A minibinder against a Flavobacteriales acyl-CoA thioesterase

The starting design is a 94-residue minibinder that lays a four-stranded sheet against the strands and loops of an acyl-CoA thioesterase from Flavobacteriales. Structures and outcomes alike come from computer prediction, with nothing measured in a laboratory.

Target sequence, possibly one domain of the enzyme: MNYTSDKIKVRYNETDQMGIVHHSNYLKFFELARIEWLEKLNMPYEEIESNNIILPVVKCELKFIKPLIFGDIFFIKVFCSKKPTSTIEFTYEIFNDKNEITTEGKTSLAFVDSLTRKPLRCPNMIGKLFE

Starting binder: MSVEERLEKFEELIEKVEIEVKDKESFKERLKKIAEEIEADVYIMEDDDILAASYVFKEDGKEYLIFYEALFDEETGELKESKAVYDVVELDSQ

Folding the sequences together gives this model.
């Protein structure tokens, strides 16, 4: 299963002195894309949190292929190809407006009970979305 | 114990557990012992093929989490893979 995000424009505050996107902003881009996908699946984070589930990012990986620069327009493909366990893994591909891949990424998020802090197996209401 | 010291200690201890321990029940008991060593509360979820642990502690009024997941082969009972999270995740404090 995969999802393609809406177009995103690189903002000035996301870039360094050379006009290149600072590495720290890529996790925010990934977060925007996965939240957008969950909203399209009728599972916004607000719904997840109302069921006492939090999804901390517990692992991330990034591979930079081409820089993104101030004013660039890009979009993100998000994939979920593994069956969730107590974690859900998303992979990401960022494309510029010429459809060239610029970045590959991976995040693992843990399912955690917000009241007890106990790990959870992926709840059925979430797991069924990625069958 | 600082956030960084807990993470370093966790990494050392979990590597030993993964080498030394061959069954899920013994693995679970070692995960509980790690909590004492890193001065954290531990919460363990166990299912047929999963052990997952949250190690929770406070530093400077903030709550932190170290997360660990081990997957076991249902047929052999052997450790199949693990997803060790050596990063500390800050949780919101009330």
């Amino acid at each position: 299963m995969n999802y393609t995000s809406d177009k995103i424009k690189v903002r000035y505050n996301e870039t360094d002195q050379m006009g290149i996107v600072h590495h720290s902003n890529y996790l925010k881009f990934f977060e925007l894309a996965r939240i957008e996908w969950l909203e399209k699946l009728n599972m916004p984070y607000e719904e997840i949190e109302s069921n006492n589930i939090i999804l901390p990012v517990v692992k991330c990986e990034l591979k930079f292929i081409k820089p993104l620069i101030f004013g660039d327009i890009f979009f993100i493909k998000v994939f979920c190809s593994k069956k969730p366990t107590s974690t859900i893994e998303f992979t990401y591909e960022i494309f510029n407006d010429k459809n060239e891949i610029t970045t590959e990424g991976k995040t693992s998020l843990a399912f955690v009970d917000s009241l007890t802090r106990k790990p959870l197996r992926c709840p059925n209401m979430i797991g069924k979305l990625f069958e | 114990m600082s956030v960084e010291e807990r993470l370093e200690k966790f990494e050392e201890l979990i590597e030993k557990v993964e080498i030394e321990v061959k069954d899920k029940e013994s693995f679970k008991e070692r995960l509980k012992k790690i909590a004492e060593e890193i001065e954290a509360d531990v919460y363990i979820m166990e299912d047929d093929d999963i052990l997952a642990a949250s190690y929770v502690f406070k530093e400077d009024g903030k709550e932190y989490l170290i997360f660990y997941e081990a997957l076991f082969d249902e047929e052999t009972g052997e450790l199949k893979e693990s997803k060790a999270v050596y990063d500390v995740v800050e949780l919101d404090s009330q």

The binder's first two strands lie along the target loop running from R117 to R121, whose arginines pair with binder E63, D47 and D49. On the third strand, F67 rests among target V58, T87, A110, V112 and P119, while E69 hydrogen-bonds to target T85 and S86. The fourth strand and the loop after it reach target P56, V58 and T87. Each step mutates the running best, initially this design, and is compared with it.

The first step is D49K+L91G. Both are binder loop residues: D49 forms a salt bridge with target R121, and L91 leans on target R117. The pair is predicted to be damaging and is dropped. Neither new residue keeps a steady contact, and binder I50 loses R121 as well. Reversing a charge beside an arginine and removing a nonpolar side chain could each contribute.

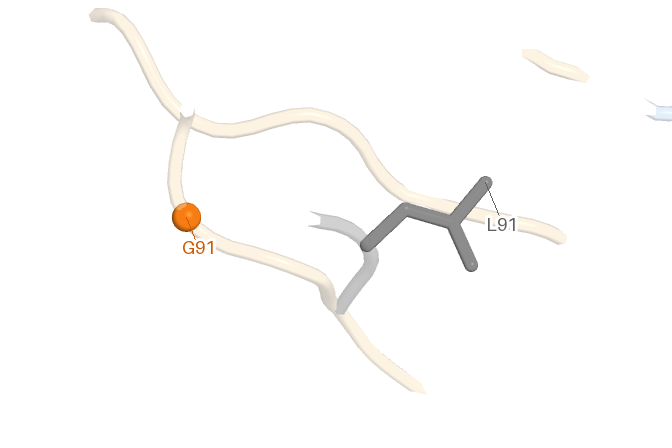
L91G, with the old binder laid onto the new pose and no target residue near enough to draw; close-ups show old side chains in gray, new ones in orange and target residues in blue. Only one of the repeated predictions is pictured each time, with dashes for its possible hydrogen bonds; some don't hold up in repeat predictions, and the text doesn't count them.

S54H+E69R alters the second and third strands. Binder S54 hydrogen-bonds to the backbone of target R117 and touches P119, while E69 bonds to target T85 and S86, including the S86 backbone. The change is predicted to be severely damaging, and the model cannot place the binder reliably. Arginine cannot accept hydrogen bonds as glutamate does, which may matter, but histidine's share is unknown.

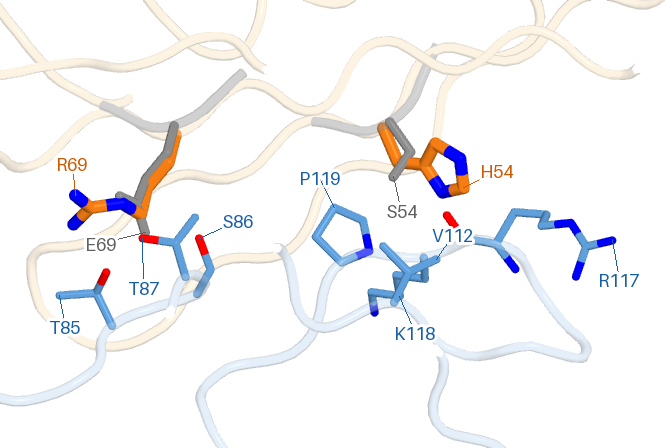
S54H+E69R laid onto the earlier pose, with target T85, S86, T87, V112 and R117 to P119.

V85M lengthens a binder loop residue that touches target V58. It is predicted to be tolerated, with no real gain, and is not kept. Methionine also reaches target K59 and T87, while binder L65 loses target V112. The position seems to have room to spare.

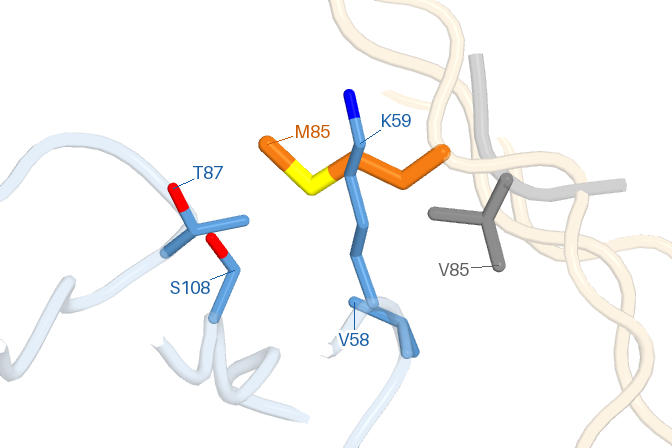
V85M with target V58, K59, T87 and S108.

V85F puts an aromatic ring in place of the same valine beside target V58. The prediction is essentially unchanged, so valine stays. The ring spreads over target V58, K59, T87 and S108, and binder L65 trades target V112 for P56. Covering more surface here evidently need not improve the design.

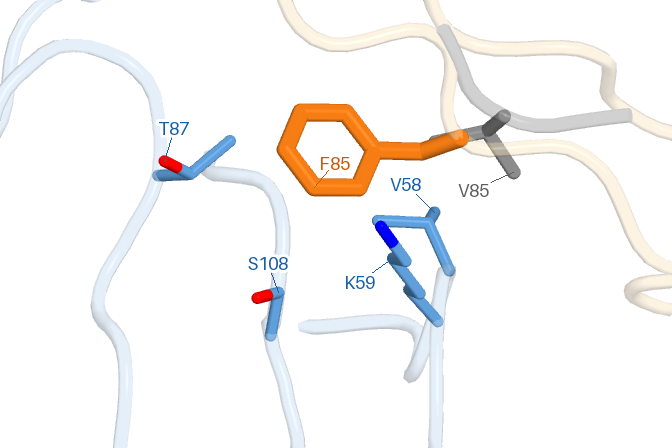
V85F with target V58, K59, T87 and S108.

L65S+E69L swaps polarity at two third-strand sites, where binder L65 touches target V112 and E69 bonds to target T85 and S86. Heavy damage is predicted, with no trustworthy binding arrangement, and the pair is discarded. Leucine's side chain cannot make the glutamate's hydrogen bonds, a plausible cause, although serine also removes nonpolar surface.

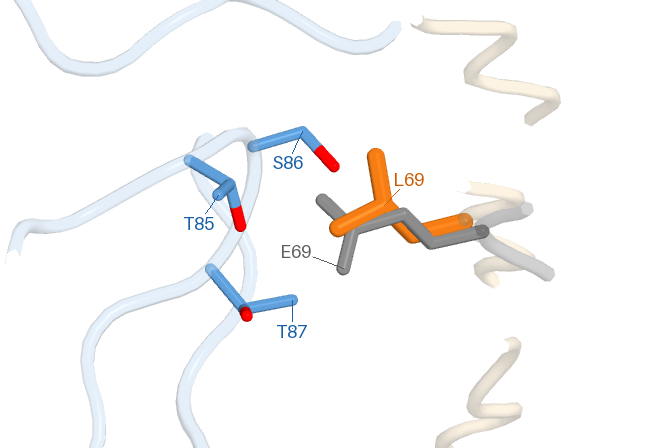
E69L laid onto the earlier pose, with target T85, S86 and T87.

Y43W+M45W enlarges two first-strand residues. Binder Y43 lies against target R117 and K118, and M45 against P119, L120 and R121. This is predicted to be strongly damaging. W43 finds a hydrogen bond to the backbone of target T116, but W45 leaves L120 and touches S86. Binder D47 and I50 lose their packing against R121, and D49 its salt bridge. The bulky rings probably disturb the fit around that arginine.

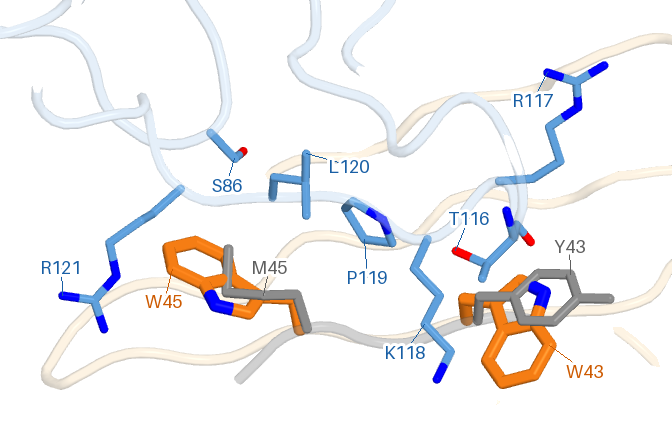
Y43W+M45W with target S86 and T116 to R121.

A52V adds two methyl groups to a second-strand residue that sits against target P119. Small as it is, the mutation is predicted to be highly damaging and is rejected. Valine touches target S86 as well as P119, but binder I50 loses target T85 and R121, and D47 no longer nestles against R121. Alanine likely fills a tight space, where a branched side chain pushes neighbouring contacts apart.

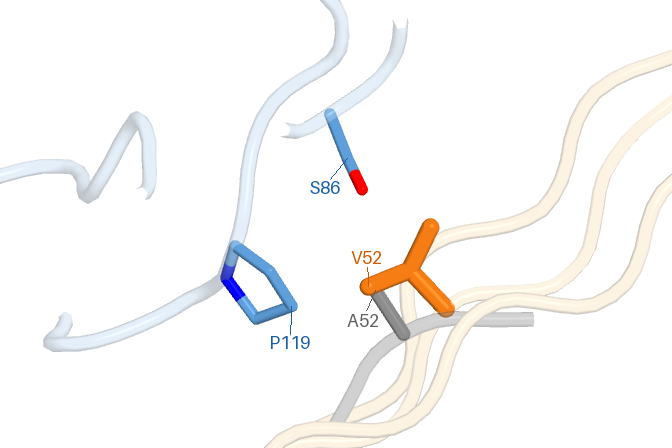
A52V with target S86 and P119.

I44V+E69Q makes two conservative changes. Binder I44, on the first strand, only grazes target K118 and P119, whereas E69 hydrogen-bonds to T85 and S86. The pair is predicted to be tolerated and leaves the running best in place. V44 stays peripheral, and Q69 keeps the glutamate's bonds, including the one to the S86 backbone. This suggests that position 69 needs hydrogen bonding of the right reach more than it needs a charge.

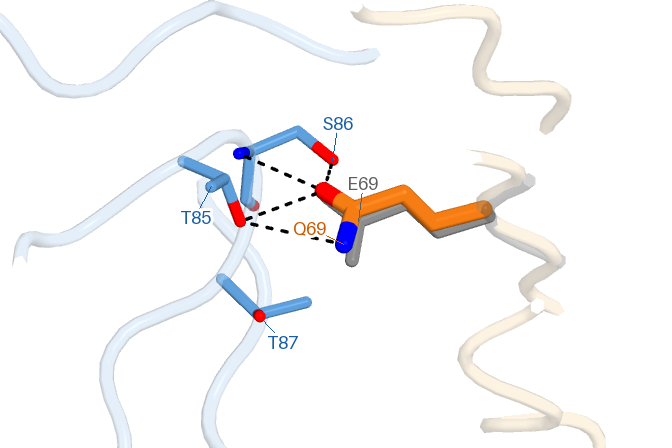
E69Q with target T85, S86 and T87.

L71R puts a charge on the third strand, where the binder's leucine touches target T85. Its predicted effect is neutral, and it is not adopted. Arginine only brushes T85 and binder I50 loses target R121, while binder D87 gains a backbone hydrogen bond with target V58. Either the leucine contributes little or these shifts cancel.

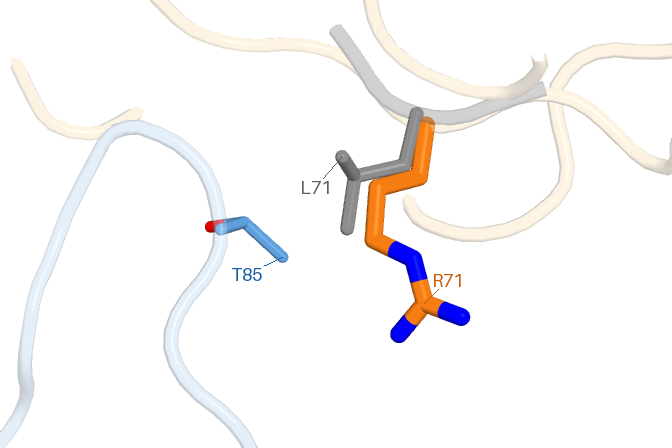
L71R with target T85.

E63Y+E69L replaces two third-strand glutamates, the binder's salt-bridge partner for target R117 and its hydrogen-bond partner for T85 and S86. The combination is predicted to be very damaging, and no dependable pose emerges. Both designs containing L69 have now lost their placement, which casts suspicion on that leucine, though each carries a second mutation.

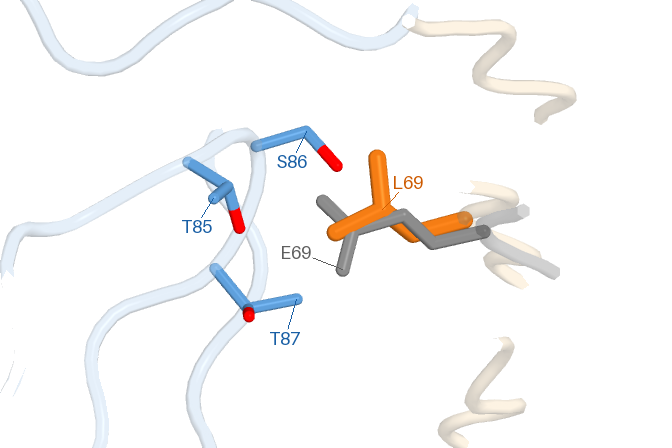
E69L, here paired with E63Y, laid onto the earlier pose with target T85, S86 and T87.

E63R+V85A changes the same partner of target R117 and trims the binder valine beside target V58. It is predicted to be damaging and is set aside. A85 still touches V58, but R63 brings a positive charge close to R117, and binder L65 and F67 both lose target V112. Turning a salt bridge into a repulsion is the likelier cause, though the mutations are not separated.

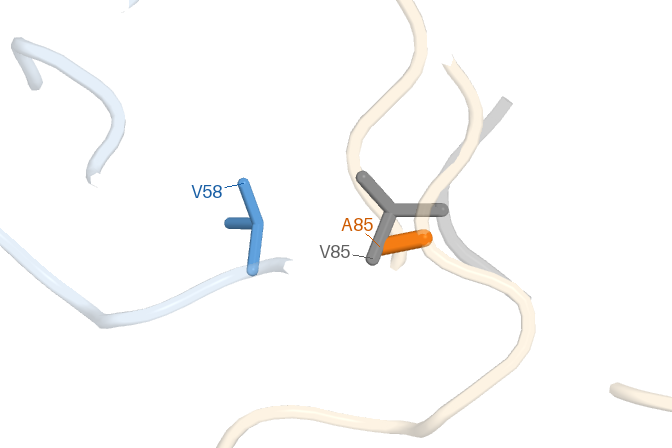
V85A with target V58.

S54K lengthens the binder serine that bonds to the backbone of target R117 and touches P119. The model predicts that it is tolerated, without benefit, so serine remains. Lysine keeps both interactions despite the like charge of R117. Binder V56 loses that arginine, while Y43 gains a hydrogen bond to it. A flexible side chain can apparently fit here, and a nearby positive charge is not always costly.

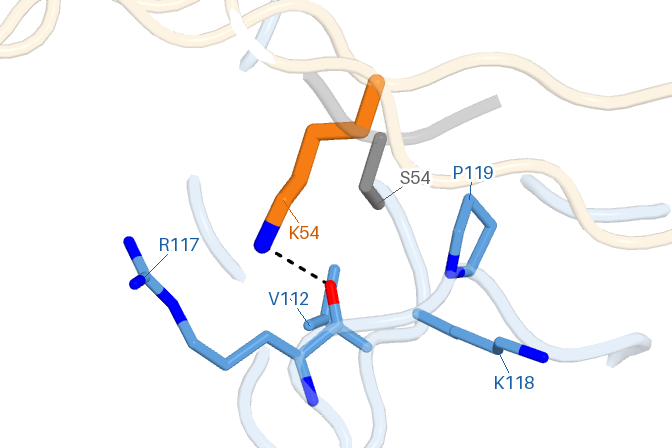
S54K with target V112, R117, K118 and P119.

M45A shortens the first-strand methionine lying along target P119, L120 and R121. This is predicted to be damaging and is not retained. Alanine touches target K118 and P119 but no longer reaches L120 or R121. With no other mutation present, the result suggests that binder position 45 needs enough side chain to span this stretch.

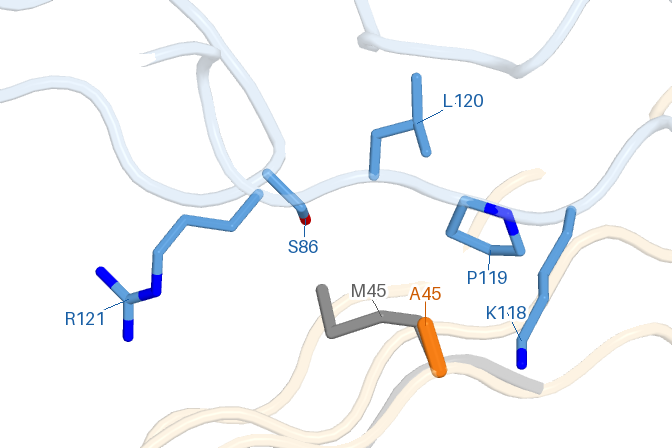
M45A with target S86 and K118 to R121.

M45L+V85S changes that methionine, over target P119 to R121, together with the valine beside target V58. The pair is predicted to be advantageous and becomes the running best. L45 keeps the methionine's partners, while S85 has only a glancing contact with V58. Binder E69 gains a hydrogen bond to target T87, and binder K83 now touches and bonds to target S108. Leucine may fit the loop more snugly, or serine may let the polar groups settle; neither can be credited alone.

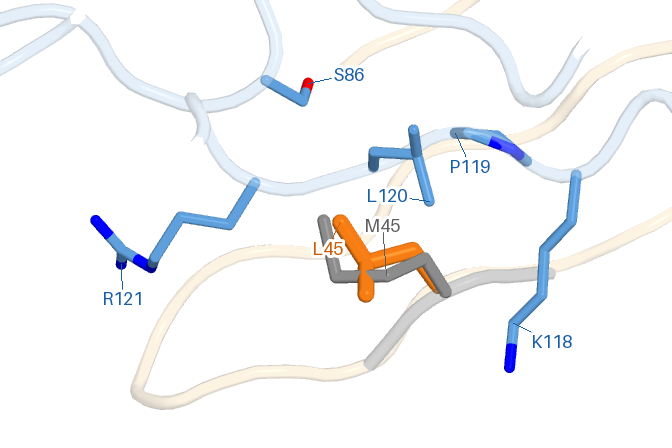
M45L with target S86 and K118 to R121.

E69H+L91Y is made on this new background, where binder E69 bonds to target T85, S86 and T87, and L91 leans on target R117. The prediction is a large, damaging change, and the pair is dropped. The binder shifts: H69 touches target T87 and A110 without the old hydrogen bonds, Y91 finds no stable partner, and F67 loses target V58. Histidine is polar but may lack the reach and geometry that glutamate and glutamine share.

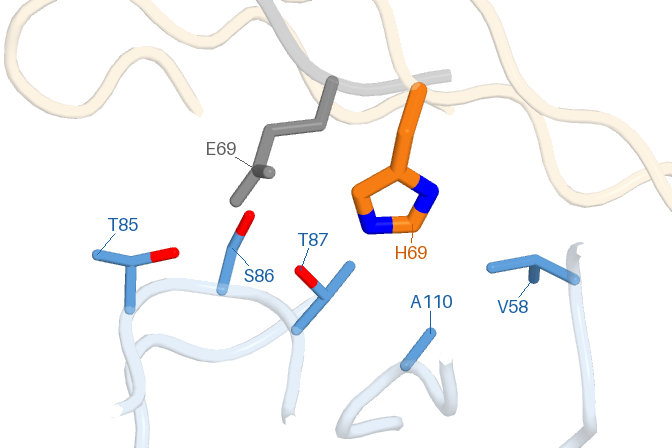
E69H with target V58, T85, S86, T87 and A110.

Y43D+L45D places acids on the first strand, where binder Y43 covers target R117 and K118, and L45 covers P119 to R121. Although this loop is rich in positive charge, the mutations are predicted to be severely damaging. D43 keeps only K118 and D45 only P119, and neither forms a salt bridge. Aspartate is probably too short and polar to replace the lost packing, and it is also a poor strand former.

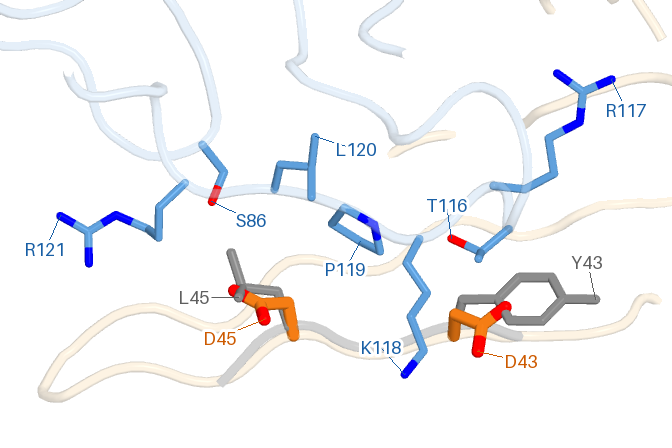
Y43D+L45D with target S86 and T116 to R121.

Y86D changes a binder loop residue whose backbone hydrogen-bonds with that of target V58. It is predicted to be advantageous and is carried forward. Aspartate preserves that bond, touches target K59 and adds a hydrogen bond to the backbone of target C60. A short acceptor seems well suited to this target strand, and the nearby lysine may favor its charge.

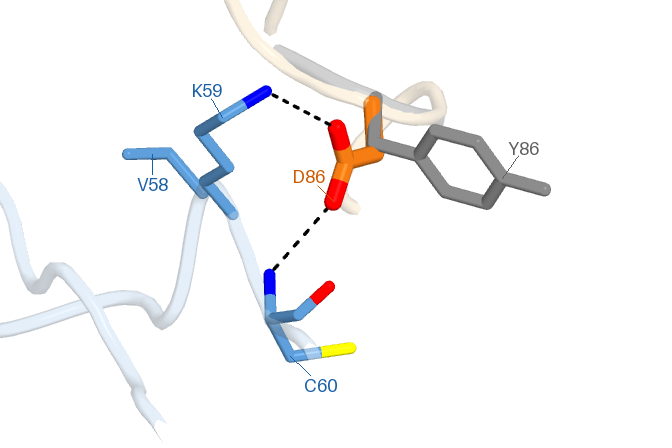
Y86D with target V58, K59 and C60.

Y43E replaces the binder tyrosine lying against target R117 and K118. It is predicted to be tolerated, and the running best stands. Glutamate still lies against both, and binder L65 regains target V112. The ring therefore appears dispensable. The earlier loss with Y43D+L45D may owe more to position 45, or to aspartate's shorter reach.

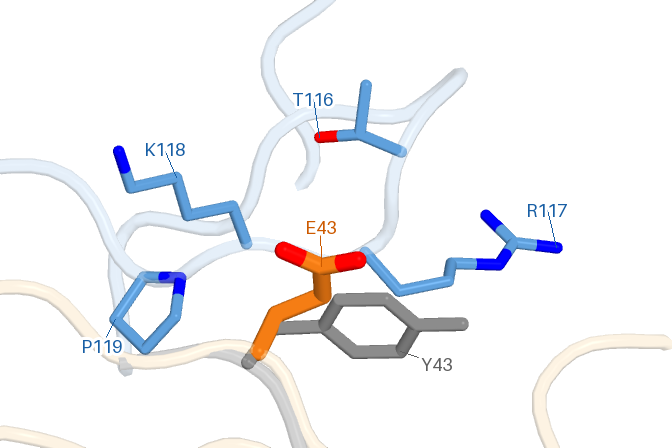
Y43E with target T116, R117, K118 and P119.

The best design overall carries M45L+V85S+Y86D. It is predicted to be far better than the start, with a confidently modelled interface.

Final binder: MSVEERLEKFEELIEKVEIEVKDKESFKERLKKIAEEIEADVYILEDDDILAASYVFKEDGKEYLIFYEALFDEETGELKESKASDDVVELDSQ

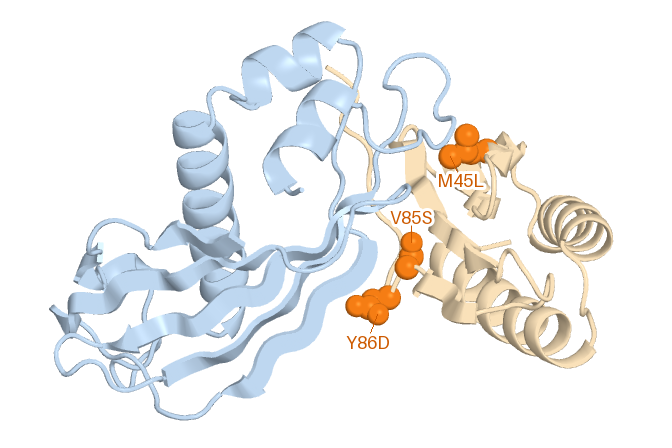
The whole final complex, with the target pale blue, the binder pale orange and side chains that differ from the start as orange spheres.

Against this target, the predictions favor a close fit along the R117 to R121 loop. Binder position 45 does best with a medium nonpolar side chain such as leucine, and position 52 with alanine rather than valine. Position 69 favors glutamate or glutamine, able to hydrogen-bond to target T85 and S86, although every other substitution there came with a second mutation. Position 86 favors aspartate, which reaches the backbone of target C60. In the final model, binder F67 covers the patch around target V58, A110 and V112, and K83 bonds to target T87, S108 and E89, but neither was varied.

The predictions also favor keeping acids at binder positions 49 and 63, opposite target R121 and R117, though this rests on paired mutations. Positions 43, 54, 71 and 85 allow some variety, and extra bulk at 85 brings no gain. The changes to avoid are those that appear to crowd target P119, strip the packing from position 45, reverse the salt-bridging charges or remove the hydrogen bonds at position 69.